# Mutating a minibinder against ribonuclease VapC

The target was the bacterial ribonuclease VapC.

Target sequence: MLVLDTHVAVWWAGDPRRLGRAARARLAAAERLGIPAIVFWEIALLVRKRKLDLGMPVSAWTQAIQTVPRVEALPLTPEIAVRADELEMHHDPADRFIVATALRHGAPLVSKDRLMRSLRFVETIW

Starting binder: SEEELEKLREFLAKVFLMMNQYLFDLLVAAEESGDDGEEVEEIEDEFEEFYKMFKKAMKAIEKEAQ

A model of the two together, with the target as the first chain:
Amino acid sequence: MLVLDTHVAVWWAGDPRRLGRAARARLAAAERLGIPAIVFWEIALLVRKRKLDLGMPVSAWTQAIQTVPRVEALPLTPEIAVRADELEMHHDPADRFIVATALRHGAPLVSKDRLMRSLRFVETIW
Amino acid sequence: SEEELEKLREFLAKVFLMMNQYLFDLLVAAEESGDDGEEVEEIEDEFEEFYKMFKKAMKAIEKEAQ
């Protein structure tokens, strides 16, 4: 399984040319792609703030992405939420939930974000 | 006909994702083959044309919803 952060999920679904070459190769080969539940919230927020354009309504995007074989929406459980607060990393709550989700599943995180890629306790792919 | 428009939005979104996954797989295969970049550029052009067509279709749906 690979876990996708917010921008990777959007790029993979809508503009994979923006993905790094190594990230594309790994995403194509992976049997399972996990999207943390918090990512859907962050996408909705970014669209509302006009910082992200999906080209379609968020509800349509959310429904369509979950019909893709090998895509799994990963729930934000109480265990993941508590773990997110314990991580020694930067304060962004969405980033904490994303990393905690990847750790819960023992999965690499696909991310371009420099701060995410600097973490020594989670494997990152770009 | 609002129900019909919502079904059309959902269908178009699914078609978009399917086509993107198809083109994504082609792009990765071309990159792994070690091509001189011509095939990659052609596939990237297909992404751009498909995206433009999709945006036009979604815009037309939103006009009908008004």

All structures and changes in binding described here were computed predictions, not measurements.

## 1. L17->M

L17->M, in the binder's first helix, was predicted to stabilize the complex. Leucine had packed against target A64 and I65, while methionine also reached target A13, W61 and V68. Its longer, flexible chain probably fitted this hydrophobic patch more fully. The mutant became the parent, the design on which further mutations were made.

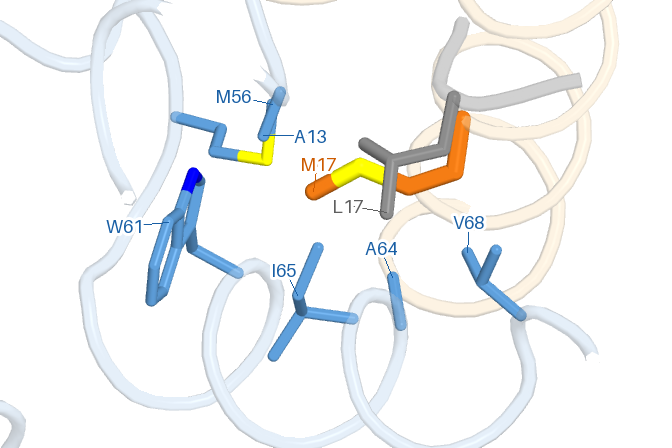
L17->M near target A13, W61, A64, I65 and V68, with the old side chain gray, the new one orange and target residues blue. Here and below, any dashes link polar atoms that lie close in one sampled model; some don't hold up in repeat predictions, and the text doesn't count them.

## 2. N20->H

The predicted effect of N20->H, also in helix 1, was negative. Histidine kept asparagine's hydrogen bonds to the backbone of target W12 and A13 and added packing on W12, G14 and P16. However, binder M17 lost touch with target V68, so the ring may have been too bulky this close to the target's backbone. N20 stayed.

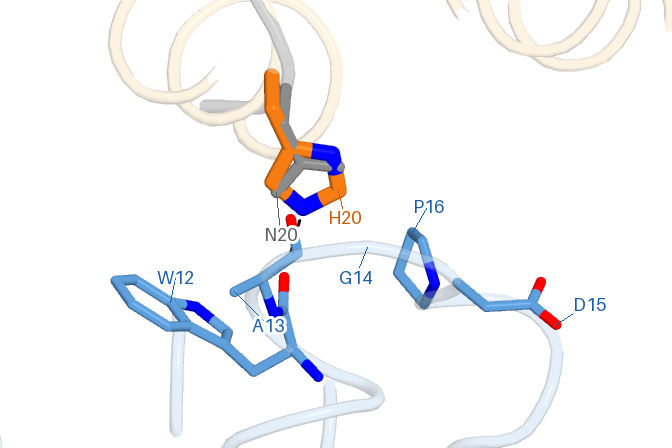
N20->H beside target residues W12 through P16.

## 3. E48->D

In helix 2, E48->D had a positive predicted effect and was kept. Both acids formed a salt bridge with target R17. With the shorter one, binder E44 and F47 also engaged that arginine, and binder Y51 hydrogen-bonded to the backbone of target G14. Aspartate may have drawn this part of the helix closer, although binder K55 lost its salt bridge to target D53.

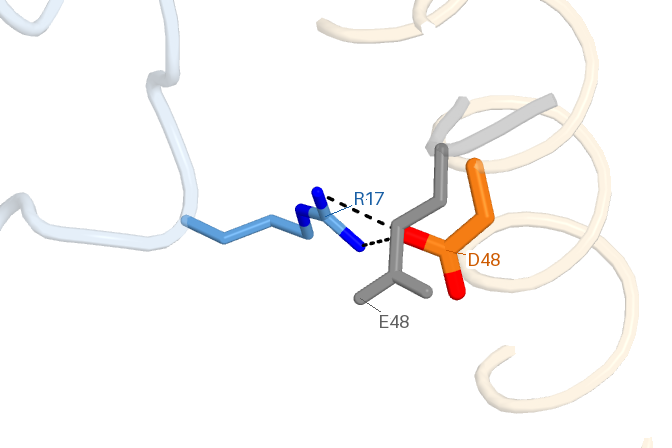
E48->D with target R17.

## 4. K14->E

Reversing a charge in helix 1 with K14->E was predicted to be neutral. Glutamate packed on target A64 and T67 as lysine had, and added a hydrogen bond to target Q63. Meanwhile, binder Y51 lost contacts with target G14 and D15, possibly cancelling any gain. The parent was unchanged.

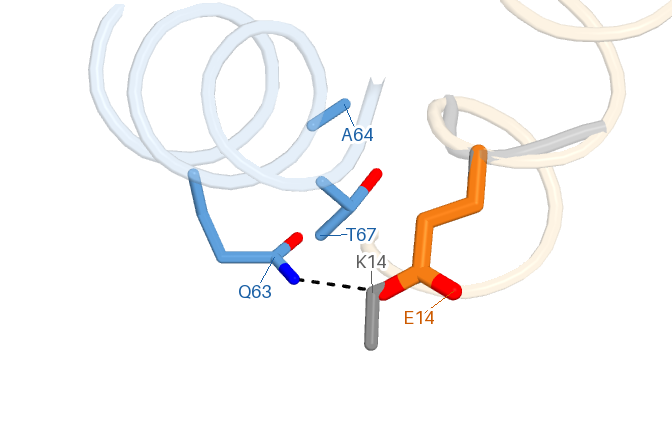
K14->E near target Q63, A64 and T67.

## 5. M17->W + D48->E + F54->L

M17->W + D48->E + F54->L, spanning both helices, was predicted to destabilize the complex severely and was discarded. In the parent, these positions had contacted the target's W61 patch, R17 and M56, respectively. The mutant could not be placed reliably on the target, leaving no contacts to compare. Tryptophan may have been too large, but the other two mutations could also have contributed.

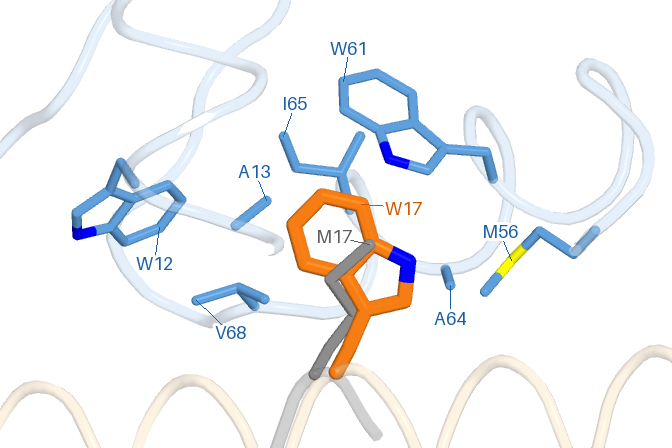
M17->W among target residues including A13, W61, A64, I65 and V68.

## 6. F47->Q

For F47->Q in helix 2, the predicted effect was negative. Phenylalanine had lain against target P16 and R17, which glutamine only grazed, and binder N20 lost its hydrogen bond to target W12. A flat ring probably covered the proline and arginine better than a flexible polar chain could. F47 was retained.

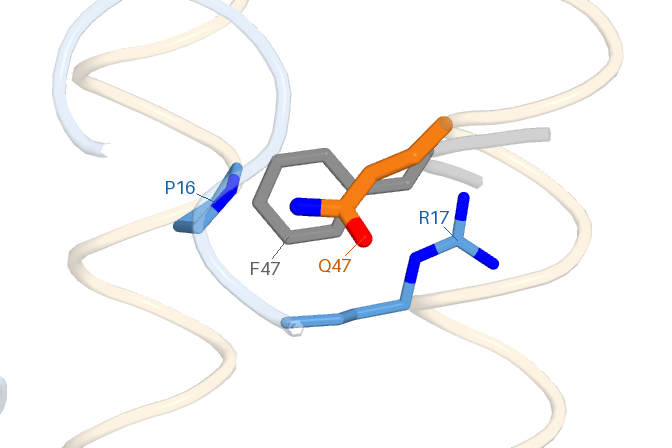
F47->Q next to target P16 and R17.

## 7. D25->F + K55->R

D25->F + K55->R was predicted to stabilize the complex, and both mutations were carried forward. In helix 1, D25 had made no lasting contact, whereas phenylalanine packed on target A28. In helix 2, neither lysine nor arginine held on to the target. The added hydrophobic contact was a plausible explanation, but neither mutation was tested alone.

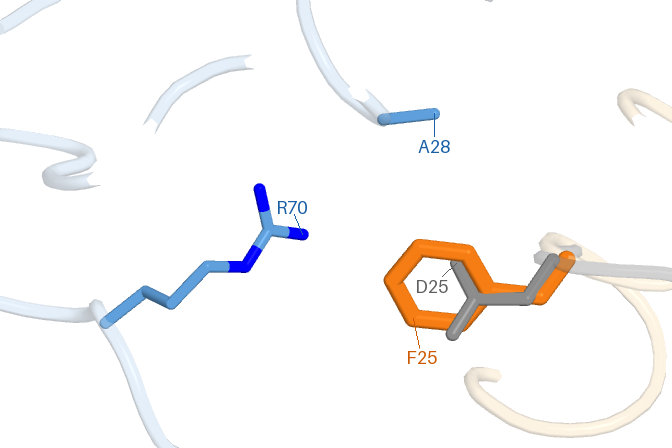
D25->F near target A28 and R70.

## 8. E44->A

Trimming a helix 2 side chain with E44->A left predicted stability about the same. Alanine gave up glutamate's packing on target R17 but kept the backbone hydrogen bond, which needed no side chain. Elsewhere, binder D36 gained a salt bridge to target R21, and binder Y51 lost a hydrogen bond to target D15. The parent kept E44.

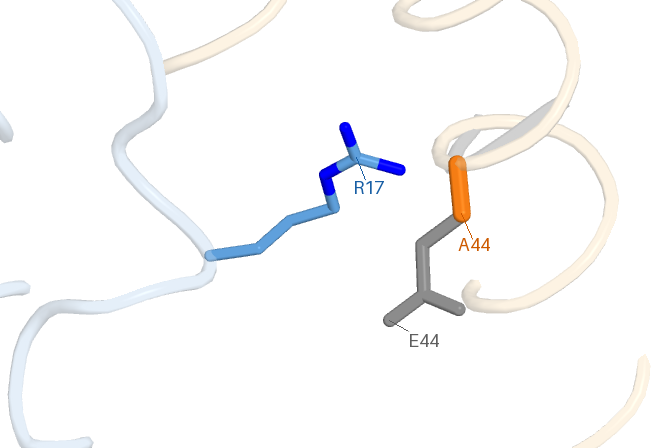
E44->A beside target R17.

## 9. Y51->M

The predicted effect of Y51->M, further along helix 2, was neutral, and it was not adopted. Tyrosine had hydrogen-bonded to target D15 and the G14 backbone, and packed on D15. Methionine merely brushed G14. Those hydrogen bonds were apparently worth little, perhaps because water could satisfy the same groups.

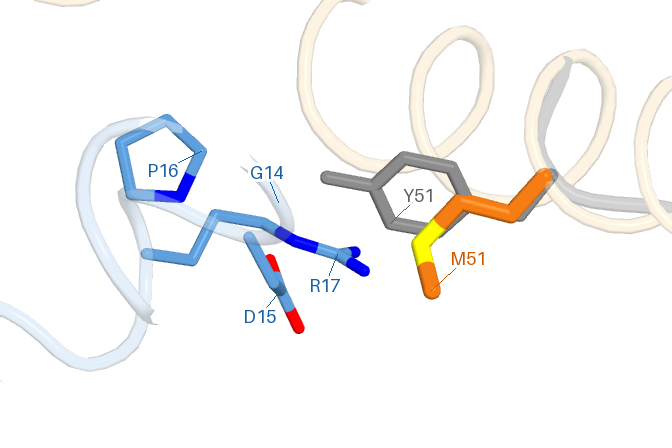
Y51->M alongside target G14, D15, P16 and R17.

## 10. E32->S

E32->S, late in helix 1, made no appreciable difference to the predicted complex's stability. Glutamate had only skimmed target R21 and A25, and serine made no persistent contact, so there was probably little to lose. The parent stayed as it was.

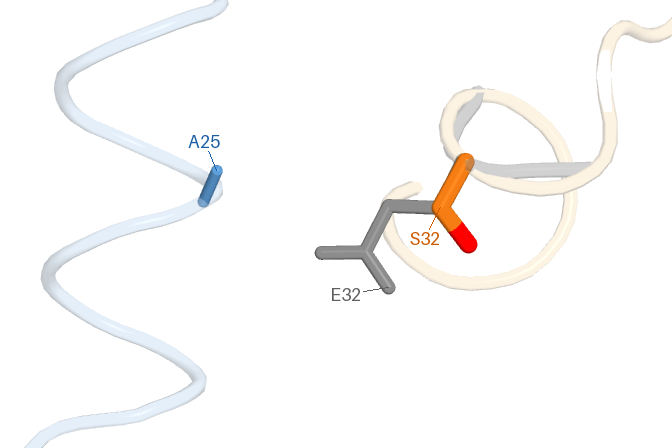
E32->S near target A25.

## 11. E10->D

Early in helix 1, E10->D had a neutral predicted effect. Aspartate preserved the packing on target Q63 and added a backbone hydrogen bond with it, while binder K14 picked up target Q63 and T67. These extra contacts brought no evident benefit, and the mutation was dropped.

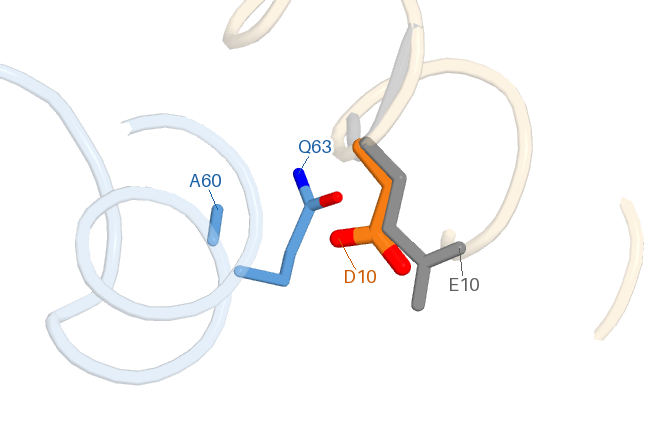
E10->D with target A60 and Q63.

## 12. F47->I

F47->I, in helix 2, was predicted to destabilize the complex. Isoleucine still packed on target R17 but, unlike phenylalanine, missed P16. Binder Y51 also lost both hydrogen bonds to the target. Together with the glutamine mutant, this suggested that the position needed the ring's breadth as well as its hydrophobicity. F47 remained.

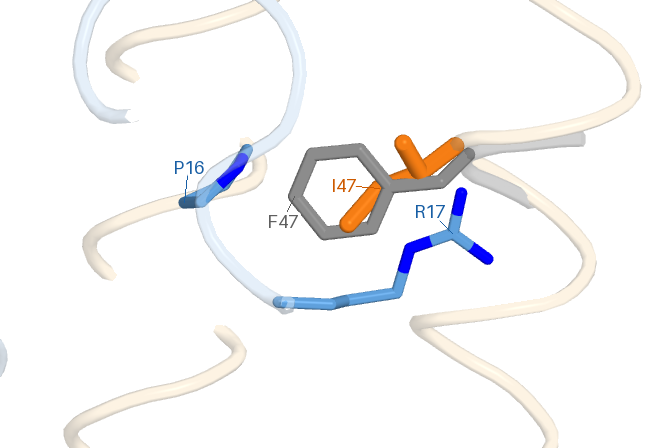
F47->I against target P16 and R17.

## 13. Q21->I

The helix 1 mutation Q21->I had a negative predicted effect and was set aside. Both residues packed on target W12 and V68. Although new packing appeared elsewhere, binder N20 lost its hydrogen bond to target W12, and binder Y51 lost those to target G14 and D15. The branched side chain may have shifted how the binder sat.

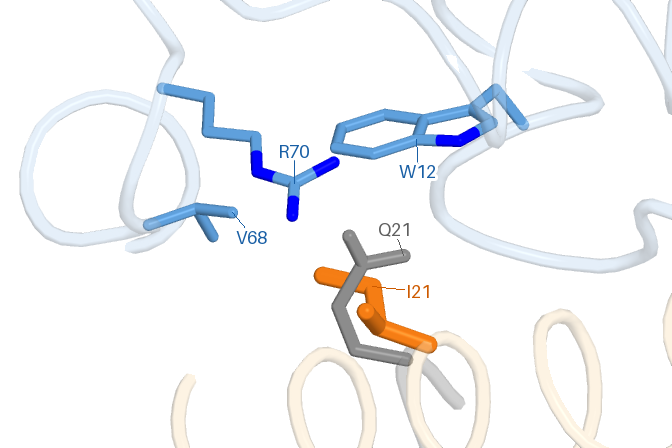
Q21->I near target W12, V68 and R70.

## 14. Y51->I

Y51->I, in helix 2, was predicted to stabilize the complex and gave a new parent. Isoleucine gave up tyrosine's hydrogen bonds to target G14 and D15 but kept the packing on D15, which methionine had lacked. A compact nonpolar group may have suited this spot, though the contacts alone did not explain the gain over tyrosine.

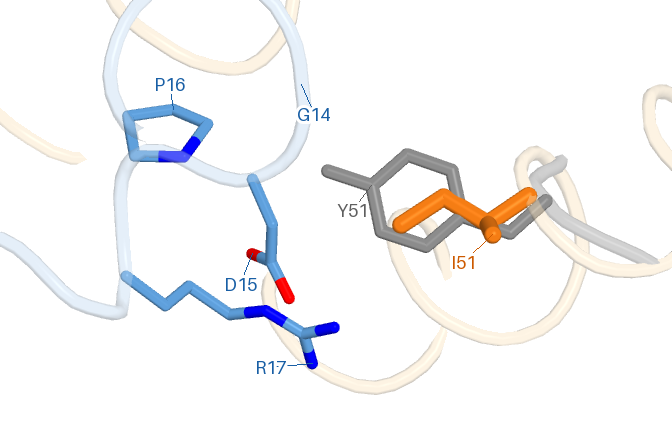
Y51->I beside target G14, D15, P16 and R17.

## 15. R9->S + E10->N + E44->D

The predicted effect of R9->S + E10->N + E44->D was positive, and all three were kept. In helix 1, serine traded arginine's packing on target P57 for a faint touch on A60, while asparagine kept the packing on target Q63 and added a backbone hydrogen bond. In helix 2, D44 retained glutamate's contacts with target R17 and added a salt bridge. That charge pair may have helped, but no mutant isolated it.

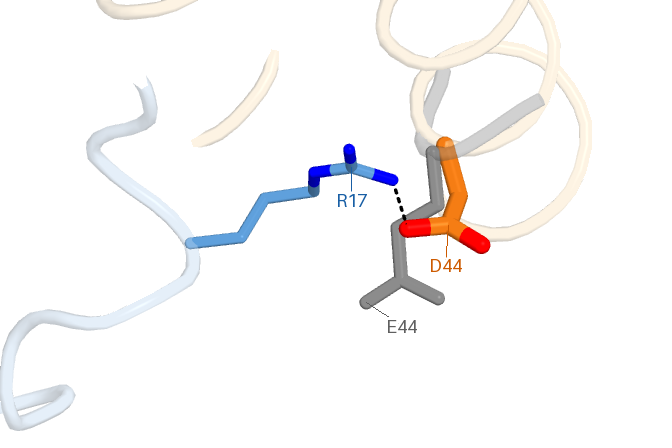
E44->D with target R17.

## 16. E49->A + E62->Q + K63->E

E49->A + E62->Q + K63->E, all in helix 2, was predicted to be neutral. None of the original residues had a stable contact with the target, and among the new ones only Q62 grazed it, at M56 and P57. These positions seemed to lie largely outside the interface, and the parent stood.

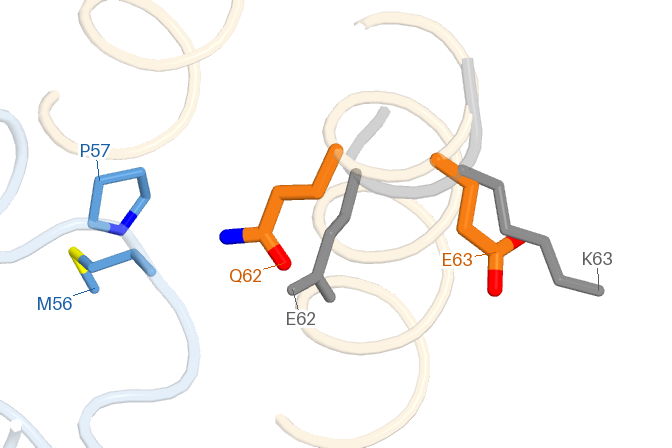
E62->Q and K63->E near target M56 and P57.

## What VapC wants from a binder

Mutant 15 was the best overall, carrying R9->S + E10->N + L17->M + D25->F + E44->D + E48->D + Y51->I + K55->R. Its complex was confidently modelled and predicted to be far more stable than the starting one.

Final binder: SEEELEKLSNFLAKVFMMMNQYLFFLLVAAEESGDDGEEVEEIDDEFDEFIKMFRKAMKAIEKEAQ

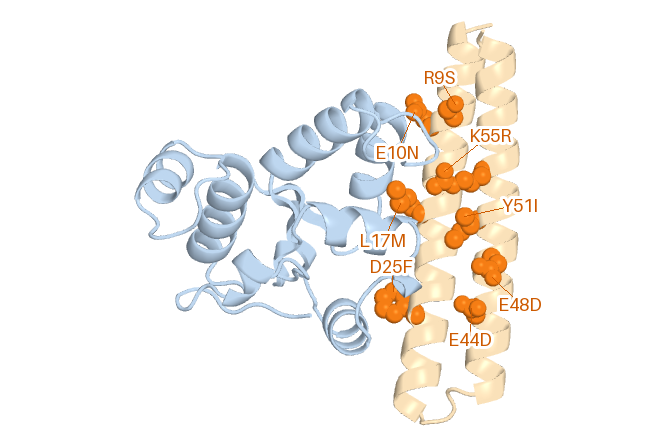
The final complex, with the target pale blue, the binder pale orange and the side chains that differ from the start as orange spheres.

On helix 1, the predictions favored flexible, hydrophobic M17 against target A13, W61, A64, I65 and V68. Beside it they preferred compact, polar N20, bonded to the backbone of target W12 and A13, and unbranched Q21. Binder F24, L27, V28 and the added F25 covered the target surface around W12, R24 and A28, and binder F16, F54 and M58 packed on target M56, although none of these was varied alone.

On helix 2, the predictions favored surrounding target R17 with short acids and a ring: D48, F47 and, less certainly, D44. Isoleucine was preferred at binder position 51, against target D15. In the final model, binder E31, D36 and R55 also formed salt bridges with target R24, R21 and D53, respectively.

The predictions argued against giving up the ring at binder position 47, placing histidine at 20 or isoleucine at 21, and combining W17 with E48 and L54. The changes tried at peripheral binder positions 32, 49, 62 and 63 offered no predicted gain.